# Mutations in a nanobody directed against NEDD8-like protein 2

The target is ubiquitin-like protein NEDD8-like protein 2 from Dictyostelium.

Target sequence: MNINLQFHSTGKRTELNFDETDKIELIKNSIRIMEGINPQEQKLIFDGKVLKDTSTLKSCGIKDGSTISVLFEKSSNFLK

Starting nanobody, numbered sequentially along the chain: QVQLQESGGGLVQAGGSLRLSCAASGSVSRIKGAGWYRQAPGKQREFVAISQEGGNDYAGSVKGRFTISRDNAKNTVYLQMNSLEPEDTAVYYCNVNVESSLYWGQGTQVTVSA

A model of the two together, with the target as the first chain:
Amino acid sequence: MNINLQFHSTGKRTELNFDETDKIELIKNSIRIMEGINPQEQKLIFDGKVLKDTSTLKSCGIKDGSTISVLFEKSSNFLK
Amino acid sequence: QVQLQESGGGLVQAGGSLRLSCAASGSVSRIKGAGWYRQAPGKQREFVAISQEGGNDYAGSVKGRFTISRDNAKNTVYLQMNSLEPEDTAVYYCNVNVESSLYWGQGTQVTVSA
């Protein structure tokens, strides 16, 4: 299924393909491949909830065409 | 459009080695990052290795035994698997980052017999 990632820091939007049985951890590792940010520095938000790494896309209610918001926690050093 | 072709899987005895290849074809400009994942029967897909601009990293269960590498001239990603154990039996998937998109392979079966 196709999932949209909405990156808060840049406003960037990227579409990725996953299976409904994949864990949220897999999405975070894909973001690591694309952006170079460690999964433990990523916060994924869907339907107002922070997603747990061990949850499946299905268990989170994520469907084809869903949008997940992506925040990076440890890059709090906002360039002045 | 990018298509991935995985190869190098098969049957191997415990202690043996295999090298998986993931060749990207189509509109491939440059591979920016890549990863290998695996799914054992009845289990969920798990992280194995990642290669990106900041370096490589591995799952703890394969660290020291597996090595990810890339040949950008051939648009190919490799996974060298040494000291294989029966617990490494799984379908191995690659994915690659080309520009802003990630592409998945269809998987290659690796079976490690005791």

All structures and outcomes described here are computed predictions, and no binding has been measured.

## The CDR loops and the target helix

The first candidate has tyrosine in place of Gln52, in CDR2, and phenylalanine in place of Asn97, in CDR3. Neither old residue has known contacts, because the starting nanobody cannot be placed reliably on the target. Predicted binding is stronger, and this becomes the best design so far. Tyr52 lies against the target's Arg32, Ile33 and Gly36, and Phe97 against its Ile33 and Met34. The rings probably cover a hydrophobic patch better than the polar amides could, though their separate contributions are unknown.

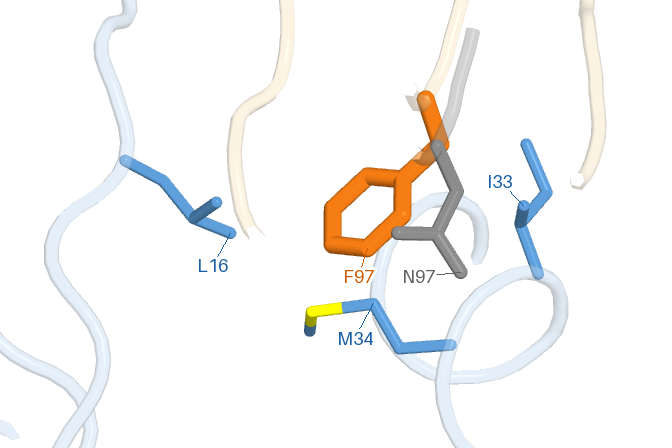
Phenylalanine in place of Asn97 near the target's Leu16, Ile33 and Met34, with the old side chain gray, the new one orange and target residues blue. Each close-up shows one of several predicted models, with close polar atoms joined by dashes; the text follows the consensus of the predictions, so the two can differ.

The next candidate puts serine in place of Gly33, a CDR1 residue that grazes the target's Ile33, and leucine in place of Tyr52, which covers the target's Arg32, Ile33 and Gly36. The predicted loss is large. No dependable binding mode remains, and the effect cannot be assigned to either mutation from this pair alone.

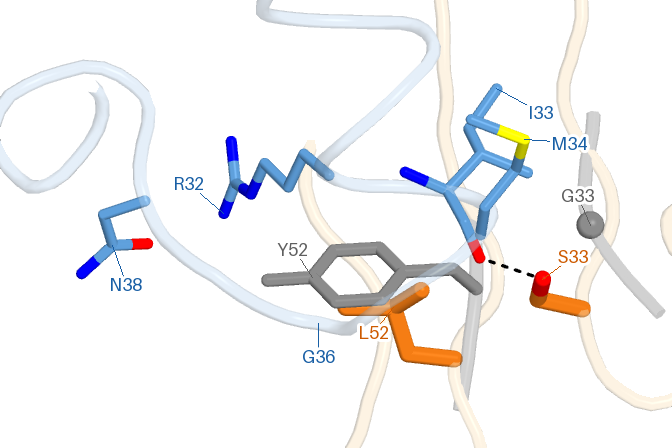
Leucine in place of Tyr52 and serine in place of Gly33, with the target's Arg32, Ile33, Met34, Gly36 and Asn38.

Leucine in place of Tyr52 is then tried alone, removing the ring from those three target residues. The predicted effect is negative. Leucine still meets Arg32 and Ile33 but not Gly36, apparently for lack of reach. The milder loss suggests that serine at binder position 33 adds to the damage in the previous candidate.

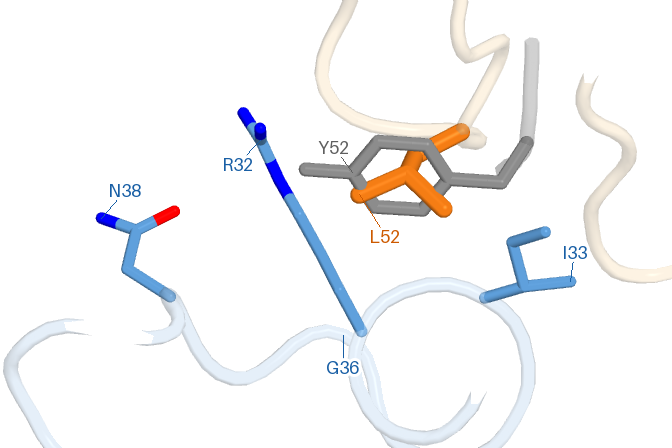
Leucine in place of Tyr52, with the target's Arg32, Ile33, Gly36 and Asn38.

Also in CDR2, Ile50 rests on the target's Arg32 and Ile33. With proline in its place, predicted binding is weaker. The nanobody's position becomes uncertain, perhaps because proline offers less reach and constrains the backbone.

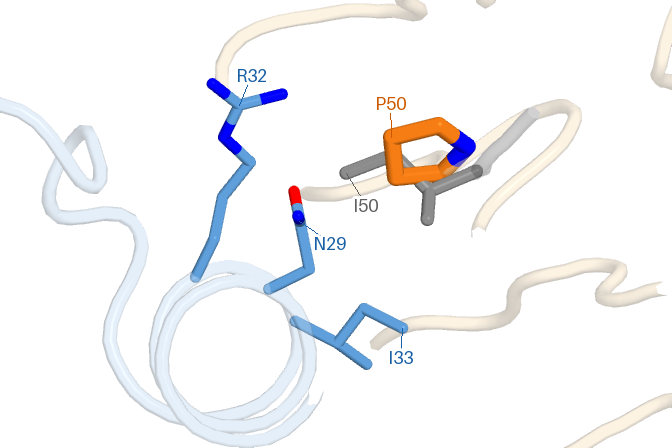
Proline in place of Ile50, with the target's Asn29, Arg32 and Ile33.

Tryptophan in place of Ile50 brings a larger side chain to the same two target residues. Predicted binding is much weaker, again with no clear placement. The site seems to suit a medium-sized aliphatic group and may have no room for an indole.

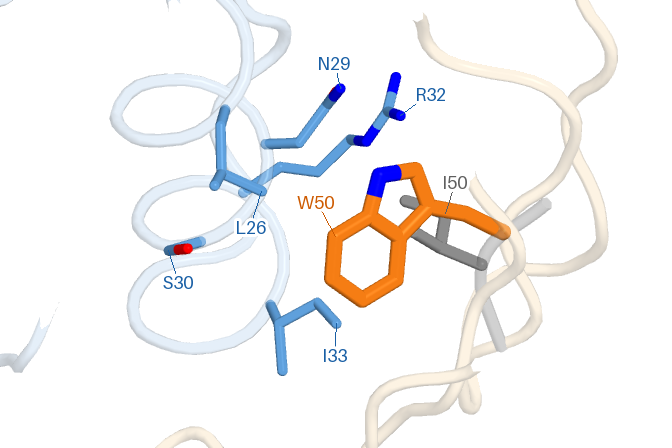
Tryptophan in place of Ile50, with the target's Leu26, Asn29, Ser30, Arg32 and Ile33.

Another candidate combines leucine in place of Tyr52 with aspartate in place of Phe97, removing both rings from around the target's Ile33. A large predicted loss follows, and no convincing complex forms. Since leucine alone costs less, a charge facing the target's hydrophobic Ile33 and Met34 is probably an added burden.

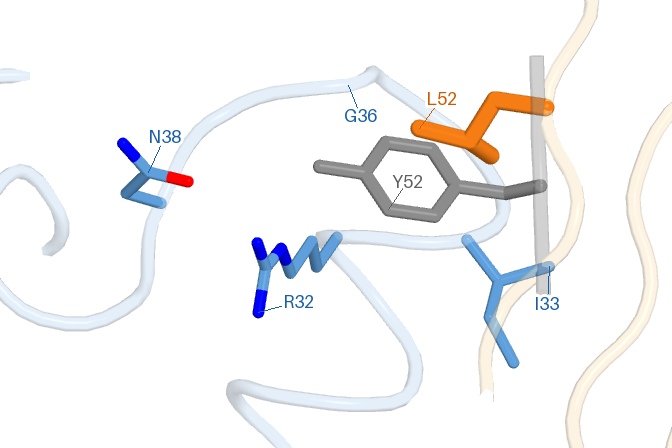
Leucine in place of Tyr52, with the target's Arg32, Ile33, Gly36 and Asn38.

Phenylalanine in place of Tyr52 comes with glutamine in place of Asp57, also in CDR2. Both old residues meet the target's Arg32, the aspartate through a salt bridge. The predicted effect is strongly negative, leaving the binding mode unresolved. Losing the charge pair is a plausible cause, but the tyrosine hydroxyl disappears at the same time.

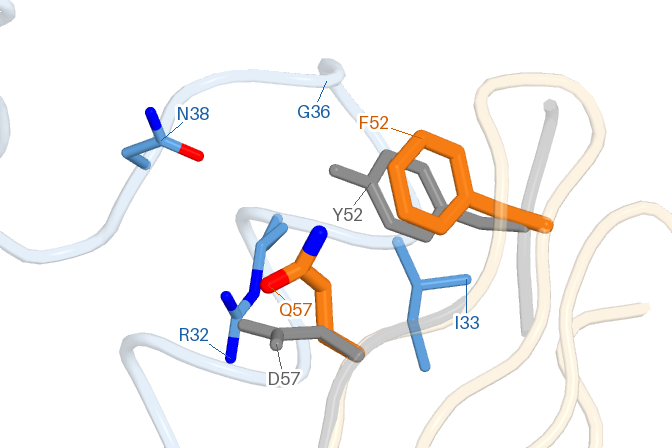
Phenylalanine in place of Tyr52 and glutamine in place of Asp57, overlaid on the earlier design's pose with the target's Arg32, Ile33, Gly36 and Asn38.

In CDR1, arginine is tried in place of Gly35, which only brushes the target's Ile33. Predicted binding is far weaker. The model finds no settled arrangement, possibly because a long, charged side chain fits poorly so close to that isoleucine.

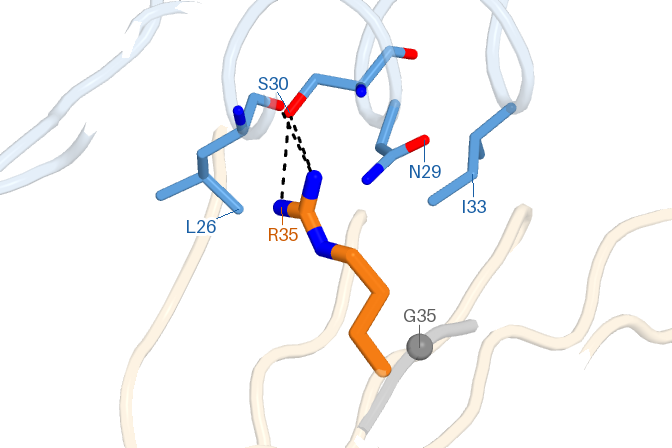
Arginine in place of Gly35, with the target's Leu26, Asn29, Ser30 and Ile33.

## The end of the helix and the adjoining loop

The following candidate has tryptophan in place of Gly54, a CDR2 residue without stable target contact, and tyrosine in place of Phe97, which lies on the target's Ile33 and Met34. The result is a predicted gain, and both mutations are carried forward. Tyr97 keeps the same partners, while Trp54 reaches the target's Glu35 and Gly36, where the helix gives way to a loop. That extra surface may explain the gain, although neither mutation is made alone.

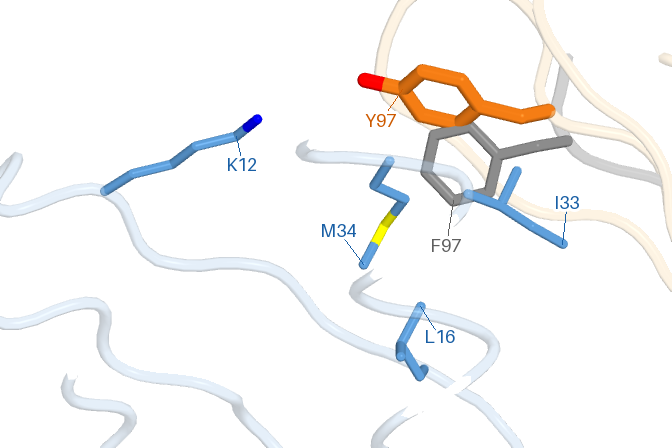
Tyrosine in place of Phe97, with the target's Lys12, Leu16, Ile33 and Met34.

Glutamate in place of Tyr97 exchanges the ring on the target's Ile33 and Met34 for an acid. Against the new best design so far, the predicted loss is large. The complex becomes ill-defined, consistent with the cost of burying a carboxylate on a nonpolar surface.

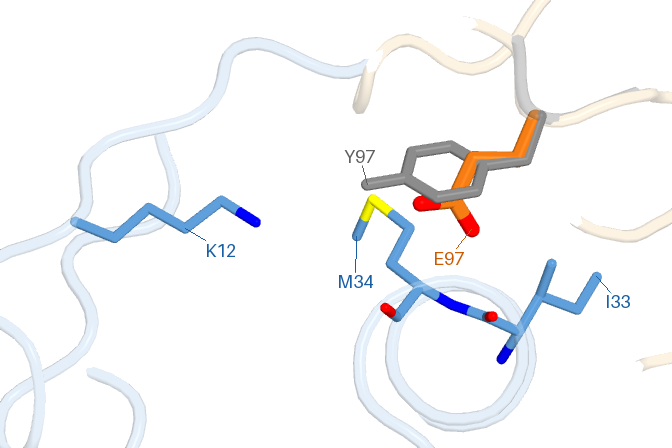
Glutamate in place of Tyr97, overlaid on the earlier design's pose with the target's Lys12, Ile33 and Met34.

Lysine in place of Tyr97 brings the opposite charge to that patch, alongside serine in place of Asp57, the salt-bridge partner of the target's Arg32. Predicted binding is much weaker, with no reliable orientation. Either mutation could be responsible, since one removes hydrophobic packing and the other an ion pair.

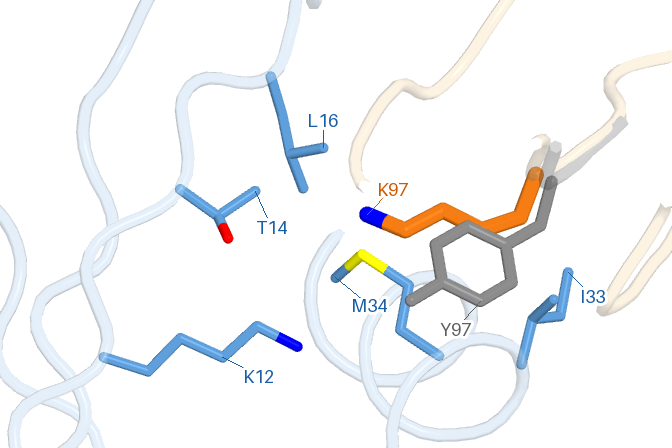
Lysine in place of Tyr97, overlaid on the earlier design's pose with the target's Lys12, Thr14, Leu16, Ile33 and Met34.

Histidine in place of Tyr97 offers the target's Ile33 and Met34 a different ring. The predicted effect is strongly negative, and the docking is again uncertain. Aromaticity alone seems insufficient, as imidazole is smaller and more polar than the rings of phenylalanine and tyrosine.

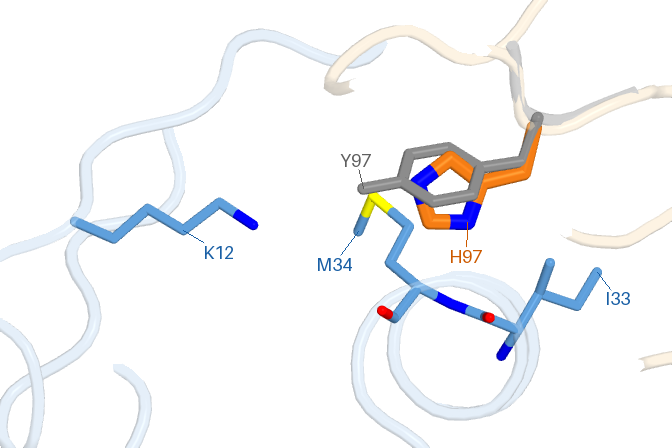
Histidine in place of Tyr97, overlaid on the earlier design's pose with the target's Lys12, Ile33 and Met34.

Leucine in place of Tyr52 returns in the current background, where the tyrosine hydrogen-bonds to the target's Arg32 as well as lying on Arg32, Ile33 and Gly36. There is a predicted loss. Leucine keeps only the packing on Arg32 and Ile33, suggesting that tyrosine's length and hydroxyl are useful here.

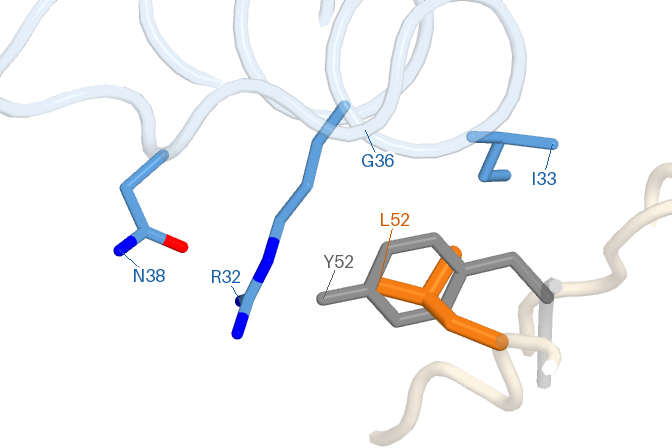
Leucine in place of Tyr52, with the target's Arg32, Ile33, Gly36 and Asn38.

With isoleucine in place of Trp54, which covers the target's Glu35 and Gly36, predicted binding is weaker. Isoleucine makes no lasting contact, and the hydrogen bond from the binder's Tyr52 to the target's Arg32 also goes. The broad indole may both span the gap and steady its own loop.

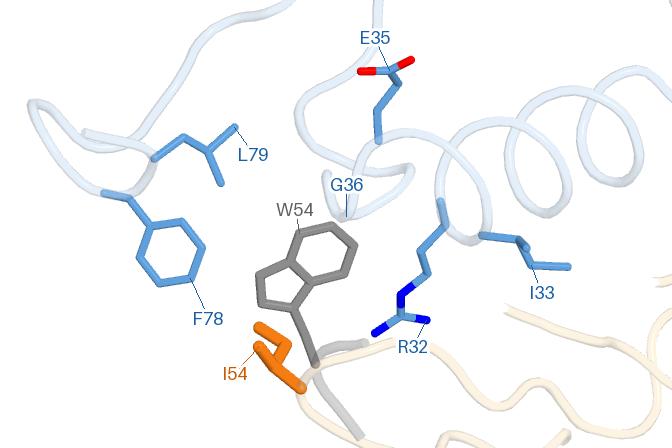
Isoleucine in place of Trp54, with the target's Arg32, Ile33, Glu35, Gly36, Phe78 and Leu79.

## The helix face and the neighbouring strand

In CDR3, phenylalanine is put in place of Leu102, which touches only Leu16 on a target strand. The predicted effect is positive, making this the best design so far. Phe102 retains Leu16 and adds Ser30, Ile33 and Met34 of the target helix, so the larger ring appears to bridge strand and helix.

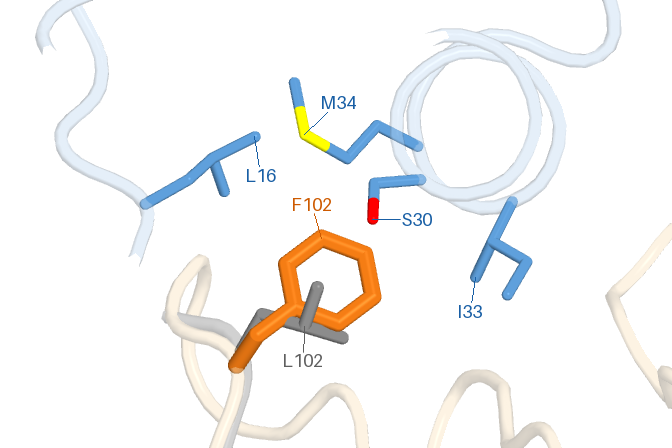
Phenylalanine in place of Leu102, with the target's Leu16, Ser30, Ile33 and Met34.

Valine in place of Gly35 revisits the glancing contact with the target's Ile33. Predicted binding is stronger, and the mutation is kept. Val35 sits against Ile33, and the binder's framework Tyr37 gains a hydrogen bond to the backbone of the target's Leu26. A compact nonpolar group probably fills a space that glycine leaves empty and arginine cannot fit.

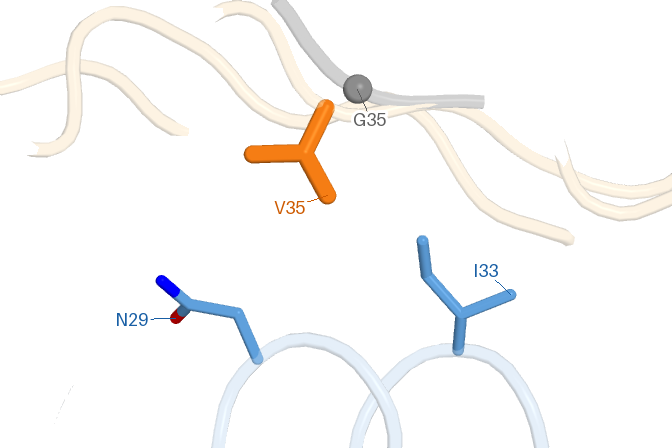
Valine in place of Gly35, with the target's Asn29 and Ile33.

A further candidate has glutamate in place of Trp54, which lies on the target's Glu35 and Gly36, and leucine in place of Phe102, which spans its Leu16, Ser30, Ile33 and Met34. The predicted loss is large. Glu54 only skims Gly36, Leu102 misses Ile33, and the binder's Tyr37 loses hydrogen bonds to the target's Leu26 and Asn29. Reduced packing at both sites probably contributes, perhaps with repulsion from the target's Glu35.

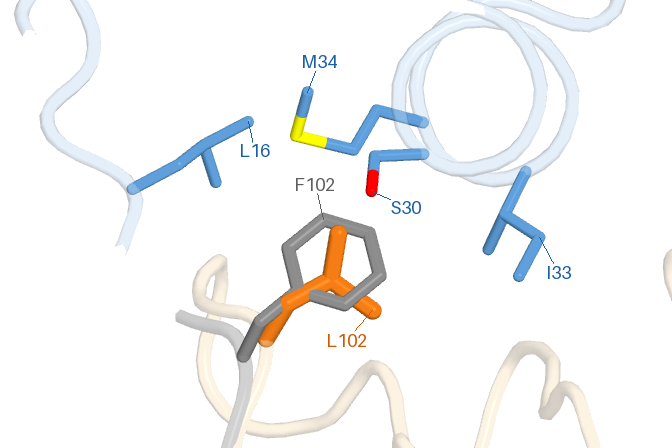
Leucine in place of Phe102, with the target's Leu16, Ser30, Ile33 and Met34.

## The interface as a whole

The best design overall carries Val35, Tyr52, Trp54, Tyr97 and Phe102. Its predicted binding is far stronger than that of the starting nanobody, and its interface is modelled with confidence.

Final sequence: QVQLQESGGGLVQAGGSLRLSCAASGSVSRIKGAVWYRQAPGKQREFVAISYEWGNDYAGSVKGRFTISRDNAKNTVYLQMNSLEPEDTAVYYCNVYVESSFYWGQGTQVTVSA

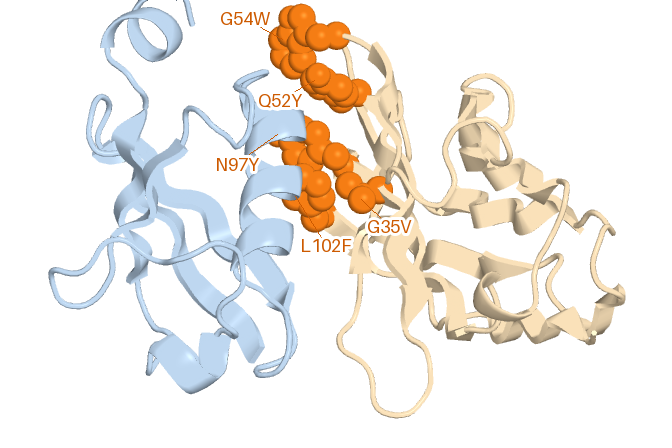
The final complex, with the target pale blue, the binder pale orange and side chains that differ from the start as orange spheres.

The predictions favor a binder that surrounds the target's Ile33 and Met34 with hydrophobic side chains of suitable size: valine at binder position 35, isoleucine at 50, phenylalanine or tyrosine at 97 and phenylalanine at 102. Tyr52 packs on and hydrogen-bonds to the target's Arg32, and Trp54 extends coverage to its Glu35 and Gly36. The salt bridge from Asp57 to the target's Arg32 appears worth keeping, although Asp57 is never mutated alone.

Framework residues, none of them varied, complete the modelled interface. Tyr37 hydrogen-bonds to the target's Leu26 backbone and Asn29, Gln44 meets its Lys23, Arg45 forms salt bridges with its Asp19 and Asp22, and Trp104 contacts its Asn17 backbone and Phe18.

The predictions disfavor charged side chains or histidine at binder position 97, arginine at 35, proline or tryptophan at 50, and smaller aliphatic side chains in place of the rings at 52, 54 and 102.